A glutamine on a helix of bacterial ACP S-malonyltransferase is the first thing to notice at this site: in the starting model, an antibody Fv surrounds it with hydrogen bonds. Every structure here is computed, and every change in binding reflects a model's assessment of the interface, not a measurement.

Here is the target: MKGILADNDVQGILTALVSIWLSETWRDLWIELNCSLETFPSLDLPRNASDAVVWEACQNHQIVLITGNRNAESPESLEATIRSLNRPDSLPVFTFSNPKRVLKDRGYANLVAERLLDYLMSVQDYRGTGRIYVP

And here is the starting Fv: VH: EVQLLESGGGLVQPGGSLRLSCAASGFTISESAMSWVRQAPGKGLEWVSAIKKDRGSTYYADSVKGRFTISRDNSKNTLYLQMNSLRDEDTAVYYCAKAAGYLSGFNLDDWGQGTLVTVSS VL: DIQMTQSPSSLSASVGDRVTITCQASQDINYNLNWYQQRPGKAPKLLIFEAILLLTGVPSRFSGSGSGTDFTFTISSLQPEDIATYYCQQKNDNTLTFGQGTKLEIK

This is the structural model for those sequences.
């Protein structure tokens, strides 16, 4: 993989995790991963792009998509996209189980940061799985 | 070590043309987003143009759209700015800047020394 | 077009002072904001990206905060080498708008 993209509603959460990854504890692993932080503009995505458009753009650029857990959203949009388009070599989508808690609970943020970094370091083992909830 | 070296600035009459070059070393120019940013004497920074990594989508400030063209030559590892129909308000130091290689988007972490363009009769 | 408005346009402070510069976006830009330092006669230098993250090698006295439309850049204890003009820059779209700058002087 070349990088990661946070969906618009979790950009602040990913920024907080990157702050943890830049600490002395994780910095060497984060740098070794050589992972770019993509944005919707960097991938030529309009802010309101559909889930299918975002997912396909991420796959085409070898970017891992990171999303929030939004029960009120149309999970059929992303779930339907994965169901119809996911292949054995497709990169997984990571979804935060509790995105709001990351910003409120330092211990939880550290757990999420550690688990997500571990997933990214071993992302080849998770190609084809579709969606993975973090932690 | 990343180095960016601008050249091609000088004195030009209104309506004239000029091509700026930015020779890059220490990285592969197609793997980073690149930008031109200018600064008129005694004024603030003004974004001029940008080119994205890889497929190289291009973007322009309204003040230069249709007159300026950003491009790159990957075989020479060089960024260009073709400036046509120059106006007095285009007088500025023009900086070439590179986005951070491990950070996507326009996080301009390396800058050249600038090249002065003076548009005067 | 996204407009970036910095405040103040100039500022004078003593060594050791806490300095605060603000930047306001004309629309929600999430965390898509950078802060730059330009020392007299030099090219700009990126200090802070994603509104809050320090670039490697930037002294810890520099910090950024905020999201959405209101952003703050802080120098916790001003040093003589911090004489510069400071700029915010949005990257929420591909047009890279800079604020007008804040000129910081000592004394």
């Amino acid at each position: 993989m070349k990088g990661i993209l946070a969906d618009n509603d979790v950009q602040g959460i990913l920024t907080a995790l990157v702050s943890i990854w830049l600490s002395e504890t994780w910095r060497d692993l984060w740098i070794e991963l050589n992972c770019s932080l993509e944005t919707f503009p960097s991938l030529d995505l309009p802010r309101n792009a559909s889930d299918a458009v975002v997912w396909e753009a991420c796959q085409n650029h070898q970017i891992v998509l990171i999303t929030g857990n939004r029960n009120a959203e149309s999970p059929e949009s992303l779930e339907a996209t994965i169901r119809s388009l996911n292949r054995p070599d497709s990169l997984p989508v990571f979804t935060f189980s509790n995105p709001k808690r990351v910003l409120k609970d330092r211990g939880y943020a550290n757990l999420v940061a550690e688990r997500l970094l571990d997933y990214l370091m071993s992302v080849q083992d998770y190609r084809g799985t579709g969606r993975i909830y973090v932690p | 070590e990343v180095q960016l070296l601008e050249s091609g600035g000088g004195l030009v009459q209104p309506g004239g043309s000029l091509r700026l070059s930015c020779a890059a070393s220490g990285f592969t120019i197609s793997e980073s987003a690149m930008s031109w940013v200018r600064q008129a004497p005694g004024k603030g920074l003004e974004w001029v143009s940008a080119i994205k990594k890889d497929r190289g989508s291009t973007y322009y400030a309204d003040s230069v759209k249709g007159r300026f063209t950003i491009s790159r030559d990957n075989s020479k590892n060089t960024l260009y700015l073709q400036m046509n129909s120059l106006r007095d308000e285009d007088t500025a130091v023009y900086y070439c800047a590179k986005a951070a290689g491990y950070l996507s988007g326009f996080n301009l972490d390396d800058w050249g020394q600038g090249t002065l363009v003076t548009v005067s009769s | 077009d996204i407009q970036m408005t910095q405040s103040p346009s100039s500022l004078s402070a003593s060594v050791g002072d806490r300095v605060t510069i603000t930047c306001q976006a004309s629309q929600d830009i999430n965390y898509n904001l950078n802060w730059y330092q330009q020392r007299p006669g030099k090219a700009p230098k990126l200090l802070i990206f994603e509104a809050i993250l320090l670039l490697t090698g930037v002294p810890s006295r520099f910090s950024g905060s905020g999201s959405g439309t209101d952003f703050t850049f802080t120098i916790s204890s001003l040093q003589p080498e911090d004489i510069a003009t400071y700029y915010c820059q949005q990257k929420n779209d591909n047009t890279l708008t800079f604020g007008q700058g804040t000129k910081l002087e000592i004394k």

Binder residues carry HC or LC, for heavy or light chain, and all others belong to the target. Numbering runs sequentially along each chain, not by an antibody scheme.

Our glutamine is Gln11. The LC covers its helix and reaches Arg47, while the HC meets the stretch from Leu37 to Asp44. Each trial mutates the running best, initially this Fv.

## Trial 1: LC Leu53

With tyrosine in place of LC Leu53, interaction with the target is predicted to be strongly disfavoured. The leucine, in CDR-L2, rests against Thr15, Val18 and Ser19, whereas the variant cannot be placed reliably. Probably this helical surface suits a compact aliphatic group better than a long aromatic one.

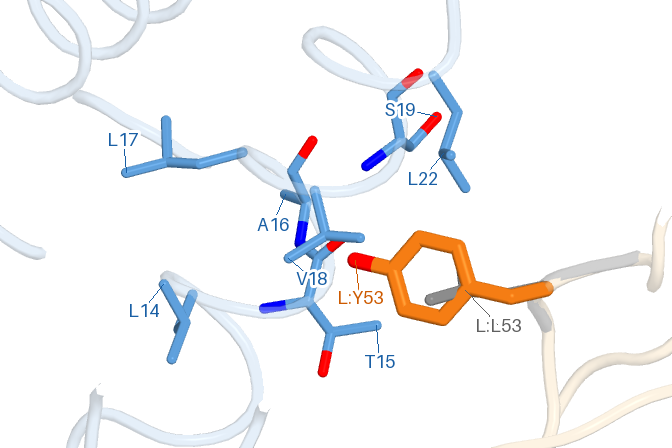
Tyrosine (orange) in place of LC Leu53 (gray), overlaid on the earlier pose, with target residues including Thr15, Val18 and Ser19 in blue. Each close-up shows one of several predicted models, with close polar atoms joined by dashes; some don't hold up in repeat predictions, and the text doesn't count them.

## Trial 2: LC Tyr31

With serine in place of LC Tyr31, the modelled interaction loses strength against the running best. This CDR-L1 ring lies over Gln11 and Gly12, where glycine leaves the helix backbone exposed. Serine is presumably too small to cover that patch, though we have no dependable pose to check.

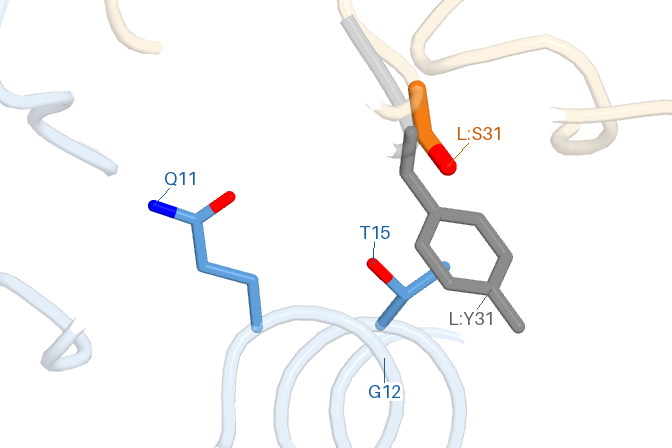
Serine in place of LC Tyr31, near target Gln11, Gly12 and Thr15.

## Trial 3: LC Glu50

Serine in place of LC Glu50 yields what is expected to be a looser binder. The glutamate accepts a hydrogen bond from Gln11. The new contacts are uncertain, but a short hydroxyl side chain seems unlikely to span the same gap.

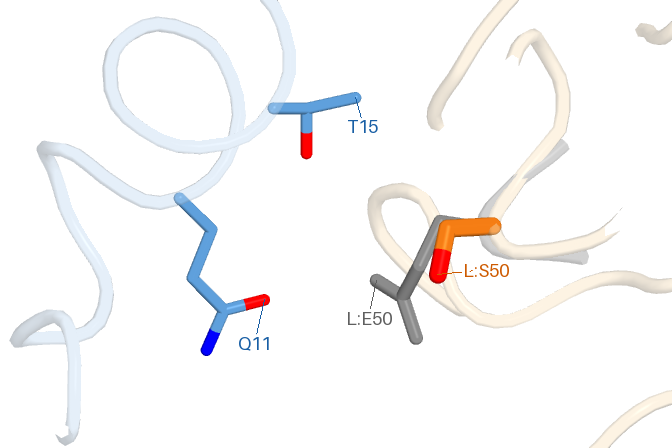
Serine in place of LC Glu50, near target Gln11 and Thr15.

## Trial 4: LC Asn30

Put glycine in place of LC Asn30, and binding is computed to be disfavoured. The asparagine hydrogen-bonds to the Asn8 backbone and to Gln11, against which it also nestles. The variant finds no settled pose, plausibly because glycine has no side chain to do either job.

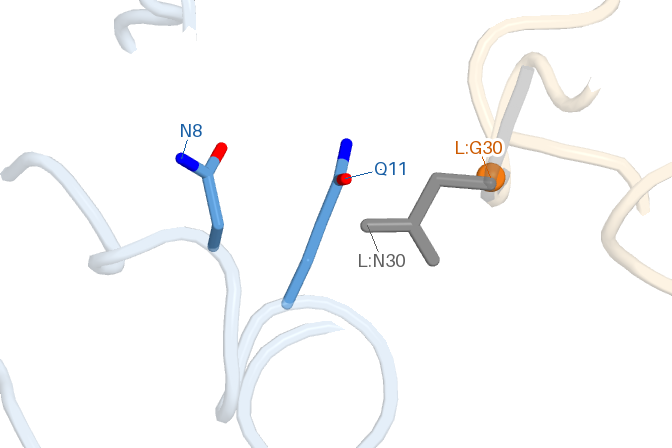
Glycine in place of LC Asn30, beside target Asn8 and Gln11.

## Trial 5: HC Ser57, LC Tyr31 and LC Glu50

Now take histidine in place of HC Ser57, glutamine in place of LC Tyr31 and tyrosine in place of LC Glu50. The predicted interaction loses strength. The serine only grazes Asp44, while both original LC residues engage Gln11. That makes them the likelier culprits, but their replacements' contacts are unresolved and we cannot divide the blame.

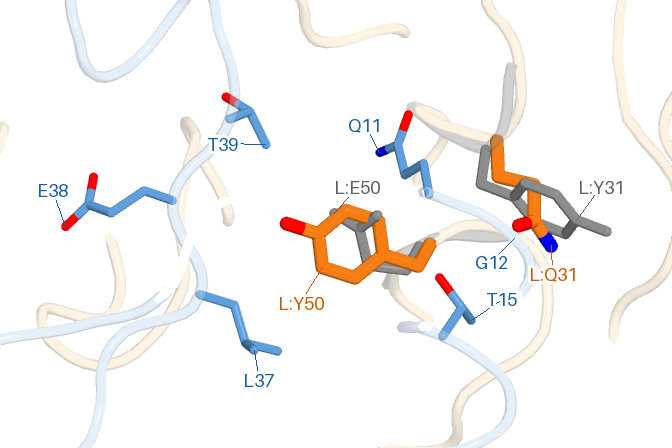
Glutamine in place of LC Tyr31 and tyrosine in place of LC Glu50, overlaid on the earlier pose near target Gln11, Gly12 and Thr15.

## Trial 6: LC Glu50

Tyrosine in place of LC Glu50, applied alone, yields a looser predicted binder. The partner for Gln11 is replaced, and no trustworthy pose emerges. Since both a small and a large hydroxyl-bearing residue fall short, the position appears to prefer glutamate's reach and carboxylate.

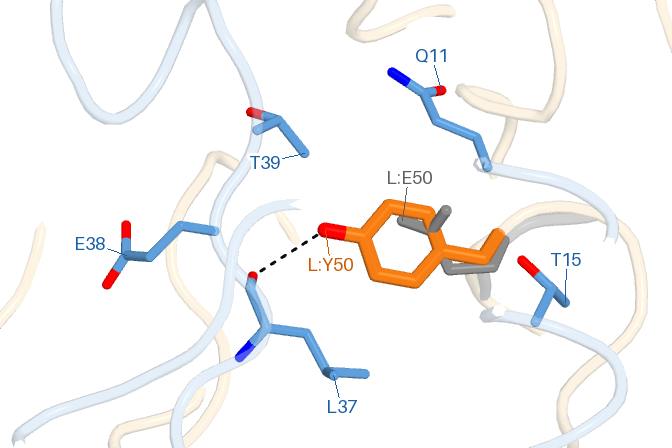
Tyrosine in place of LC Glu50, with target Gln11, Thr15 and Leu37 to Thr39.

## Trial 7: HC Ser104, LC Tyr31 and LC Glu50

With threonine in place of HC Ser104, valine in place of LC Tyr31 and asparagine in place of LC Glu50, interaction is expected to be disfavoured. The CDR-H3 serine pairs backbones with Leu37 and hydrogen-bonds to Glu38 and Ser42. An added methyl might crowd that spot, while the LC mutations remove the ring and carboxylate beside Gln11. Without a reliable pose, each remains a suspect.

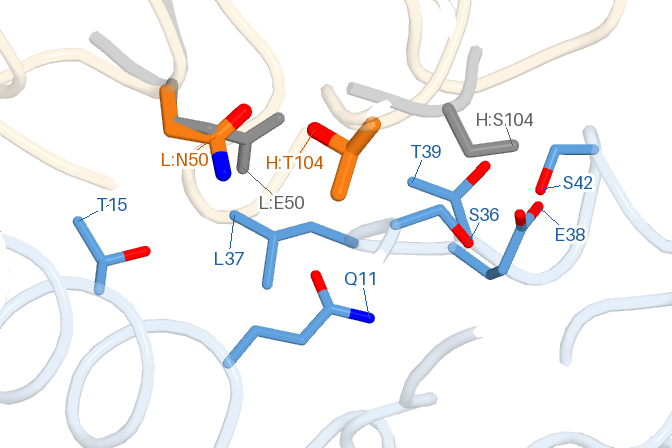
Threonine in place of HC Ser104 and asparagine in place of LC Glu50, with target Gln11, Leu37, Glu38 and Ser42.

## Trial 8: LC Asp28, LC Asn30 and LC Asp93

Next come glycines in place of LC Asp28 and LC Asn30, with glutamate in place of LC Asp93. The computed interaction loses strength. Beforehand, LC Asp28 holds Arg47 by a salt bridge and a backbone hydrogen bond, and LC Asp93 brushes Pro41; afterwards, the placement is unclear. Glycine at LC position 30 already hurts alone, so we learn little about the others.

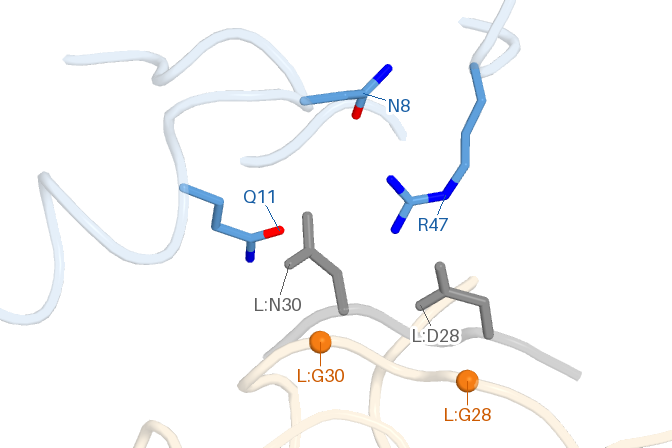
Glycines in place of LC Asp28 and LC Asn30, near target Asn8, Gln11 and Arg47.

## Trial 9: HC Lys52, HC Asp109 and LC Thr95

Serines in place of HC Lys52 and HC Asp109, with leucine in place of LC Thr95, yield a looser binder in the model. Of the original residues, only the lysine has steady contacts: a salt bridge to Asp44, a hydrogen bond to the Pro41 backbone and packing against Ser42. Losing its long, charged arm is the natural explanation, though that mutation is not isolated and the new pose is uncertain.

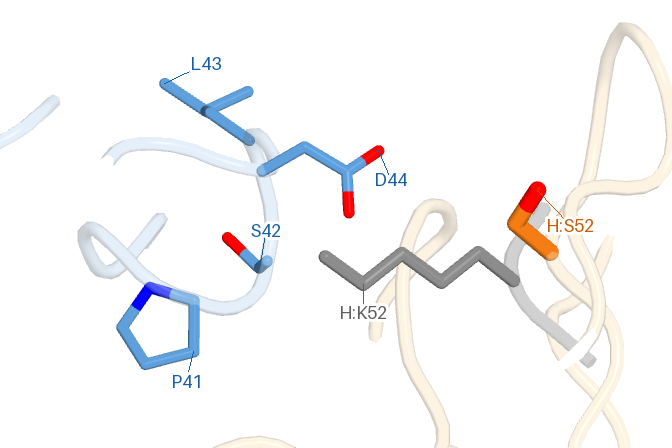
Serine in place of HC Lys52, overlaid on the earlier pose beside target Pro41 to Asp44.

## Trial 10: LC Asn30

With arginine in place of LC Asn30, binding is predicted to be disfavoured. The hydrogen bonds to Asn8 and Gln11 give way to an unresolved interface. Removing this side chain and enlarging it both hurt, which suggests a close fit for the short, neutral amide.

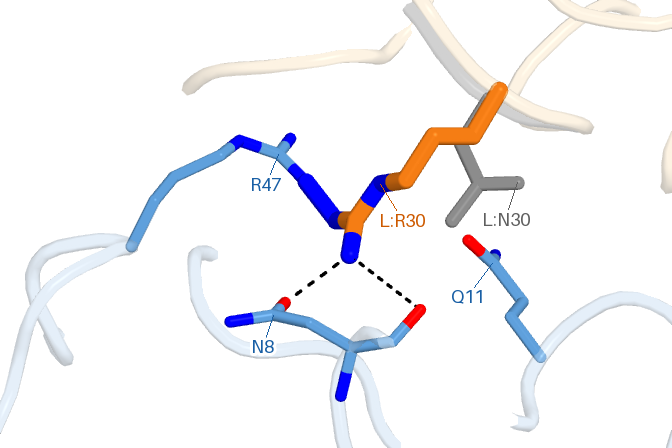
Arginine in place of LC Asn30, near target Asn8, Gln11 and Arg47.

## Trial 11: LC Asn92

With aspartate in place of LC Asn92, the modelled interaction gains a great deal of strength. The CDR-L3 asparagine merely skims Pro41 and Arg47; aspartate forms a salt bridge with Arg47. Adding a complementary charge with almost no change of shape probably explains the gain, although HC Tyr102 also picks up a hydrogen bond between its backbone and that of Leu37. This becomes the running best.

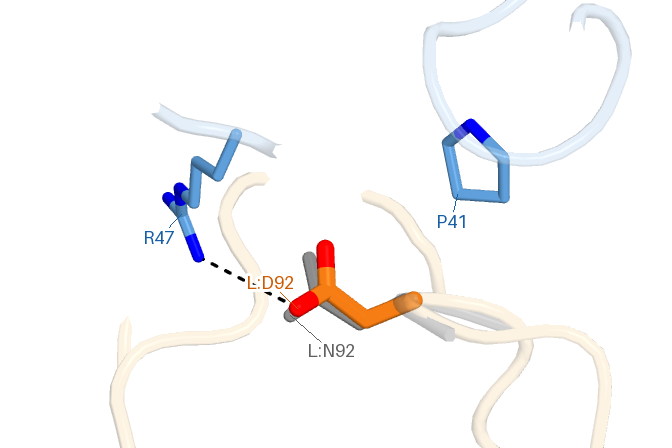
Aspartate in place of LC Asn92, with target Pro41 and Arg47.

## Trial 12: HC Ser57

Asparagine in place of HC Ser57 yields a binder predicted to be about equivalent to the running best. Either small polar residue makes only glancing contact with Asp44, so little seems at stake. The serine stays.

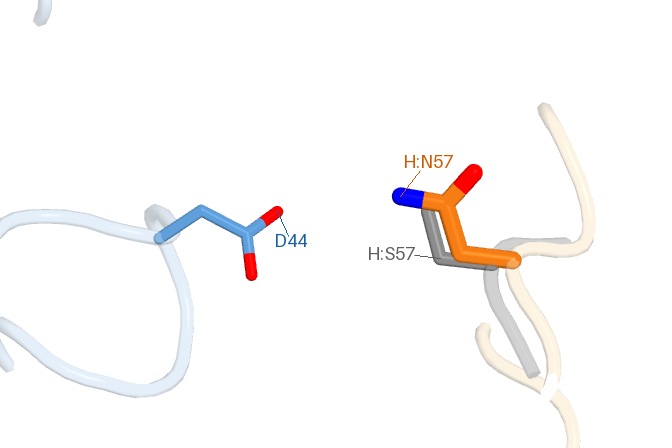
Asparagine in place of HC Ser57, near target Asp44.

## Trial 13: HC Tyr59, LC Tyr31 and LC Asp93

With tryptophan in place of HC Tyr59, asparagine in place of LC Tyr31 and threonine in place of LC Asp93, interaction is computed to be heavily disfavoured. The hydroxyl that bonds to Asp44 goes, as does the ring over Gln11 and Gly12, while the aspartate has only a faint contact with Pro41 to lose. Either tyrosine could matter, and no credible pose tells us which.

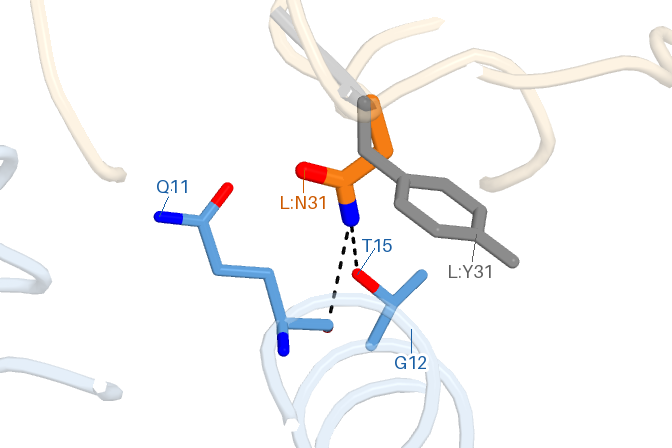
Asparagine in place of LC Tyr31, near target Gln11, Gly12 and Thr15.

## Trial 14: HC Gly105, LC Lys91 and LC Asp93

Consider proline in place of HC Gly105, tyrosine in place of LC Lys91 and threonine in place of LC Asp93. The predicted interaction gains greatly over the running best. Where the lysine hardly reaches Pro41, the tyrosine rests on Thr39. The proline gives up glycine's slight touch on Ser42, and the threonine remains marginal at Pro41.

Elsewhere, LC Glu50 gains a hydrogen bond to Thr15 and LC Asn94 settles against Pro41. HC Tyr102 and HC Ser104 lose their backbone bonds to Leu37, and that serine stops packing against Glu38. Aromatic packing and a stiffer CDR-H3 may both help, but the credit belongs to the set, which passes whole into the running best.

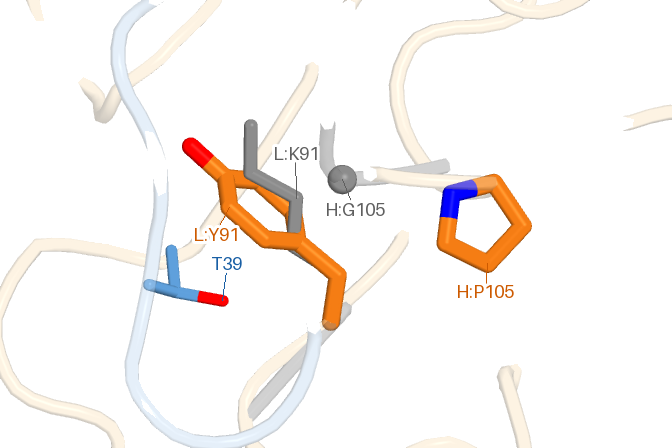
Proline in place of HC Gly105 and tyrosine in place of LC Lys91, with target Thr39 and the old binder overlaid on the new pose.

## Trial 15: HC Arg55

With glycine in place of HC Arg55, binding is expected to be essentially unaffected. Neither residue makes lasting contact with the target, which probably explains why so drastic a swap matters so little. The arginine stays.

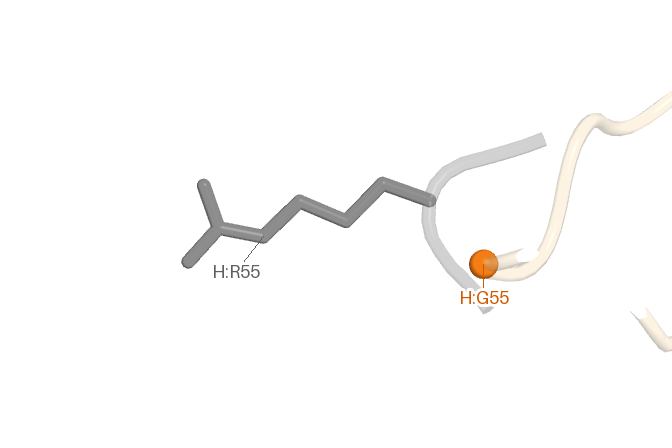
Glycine in place of HC Arg55, with no target residue near enough to draw.

## Trial 16: HC Gly101

Proline in place of HC Gly101 yields a looser predicted binder. Glycine lightly touches Ser36, and proline just as lightly touches Asn34, Cys35 and Ser36. These contacts don't explain the loss; perhaps the loop needs a backbone shape that proline forbids.

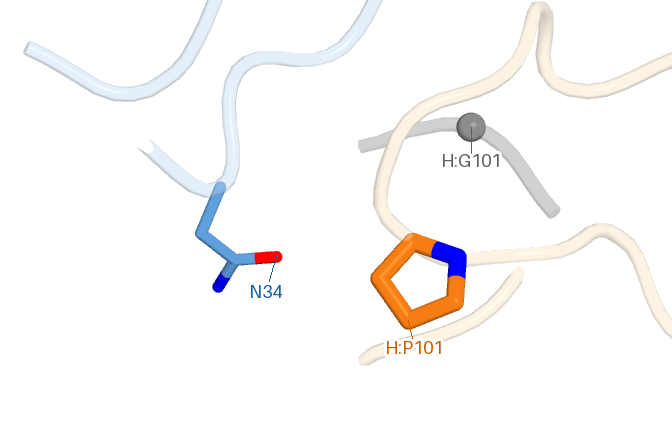
Proline in place of HC Gly101, near target Asn34, with the old binder overlaid on the new pose.

## What this target wants

The overall best comes from trial 14, with a confidently modelled interface and far better predicted binding than the start. Its new residues are HC Pro105, LC Tyr91, LC Asp92 and LC Thr93.

Here is its sequence: VH: EVQLLESGGGLVQPGGSLRLSCAASGFTISESAMSWVRQAPGKGLEWVSAIKKDRGSTYYADSVKGRFTISRDNSKNTLYLQMNSLRDEDTAVYYCAKAAGYLSPFNLDDWGQGTLVTVSS VL: DIQMTQSPSSLSASVGDRVTITCQASQDINYNLNWYQQRPGKAPKLLIFEAILLLTGVPSRFSGSGSGTDFTFTISSLQPEDIATYYCQQYDTNTLTFGQGTKLEIK

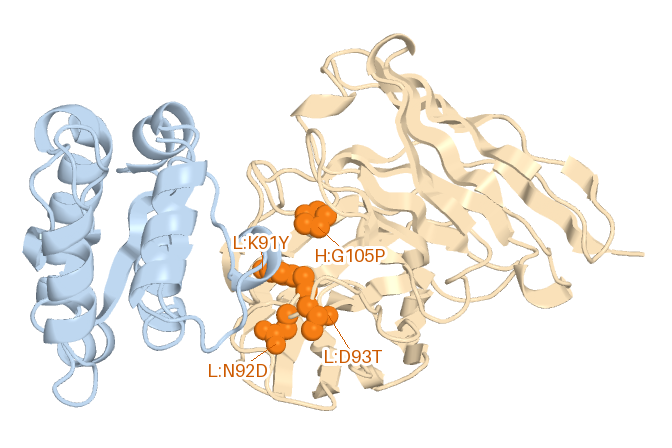
The final complex, with the target pale blue, the binder pale orange and side chains that differ from the start as orange spheres.

The predictions favour a polar collar around Gln11: a short amide at LC Asn30 and a long carboxylate at LC Glu50, joined by the untested LC Asn32. Along that helix, they favour the ring of LC Tyr31 over Gly12 and aliphatic LC Leu53 against Thr15, Val18, Ser19 and Leu22.

The clearest single lesson is to face Arg47 with a negative charge, as LC Asp92 does. With support only from combined mutations, the models also favour positive HC Lys52 and the hydroxyl of HC Tyr59 at Asp44, and aromatic LC Tyr91 on Thr39 alongside HC Pro105 and LC Thr93. Large hydrophobic residues, never varied here, complete the modelled interface: HC Tyr102 and HC Leu103 around His61, and HC Phe106 on Pro41 and Ser42.

What the predictions discourage is shrinking or enlarging the side chains around Gln11, putting tyrosine in place of LC Leu53, or putting proline in place of HC Gly101.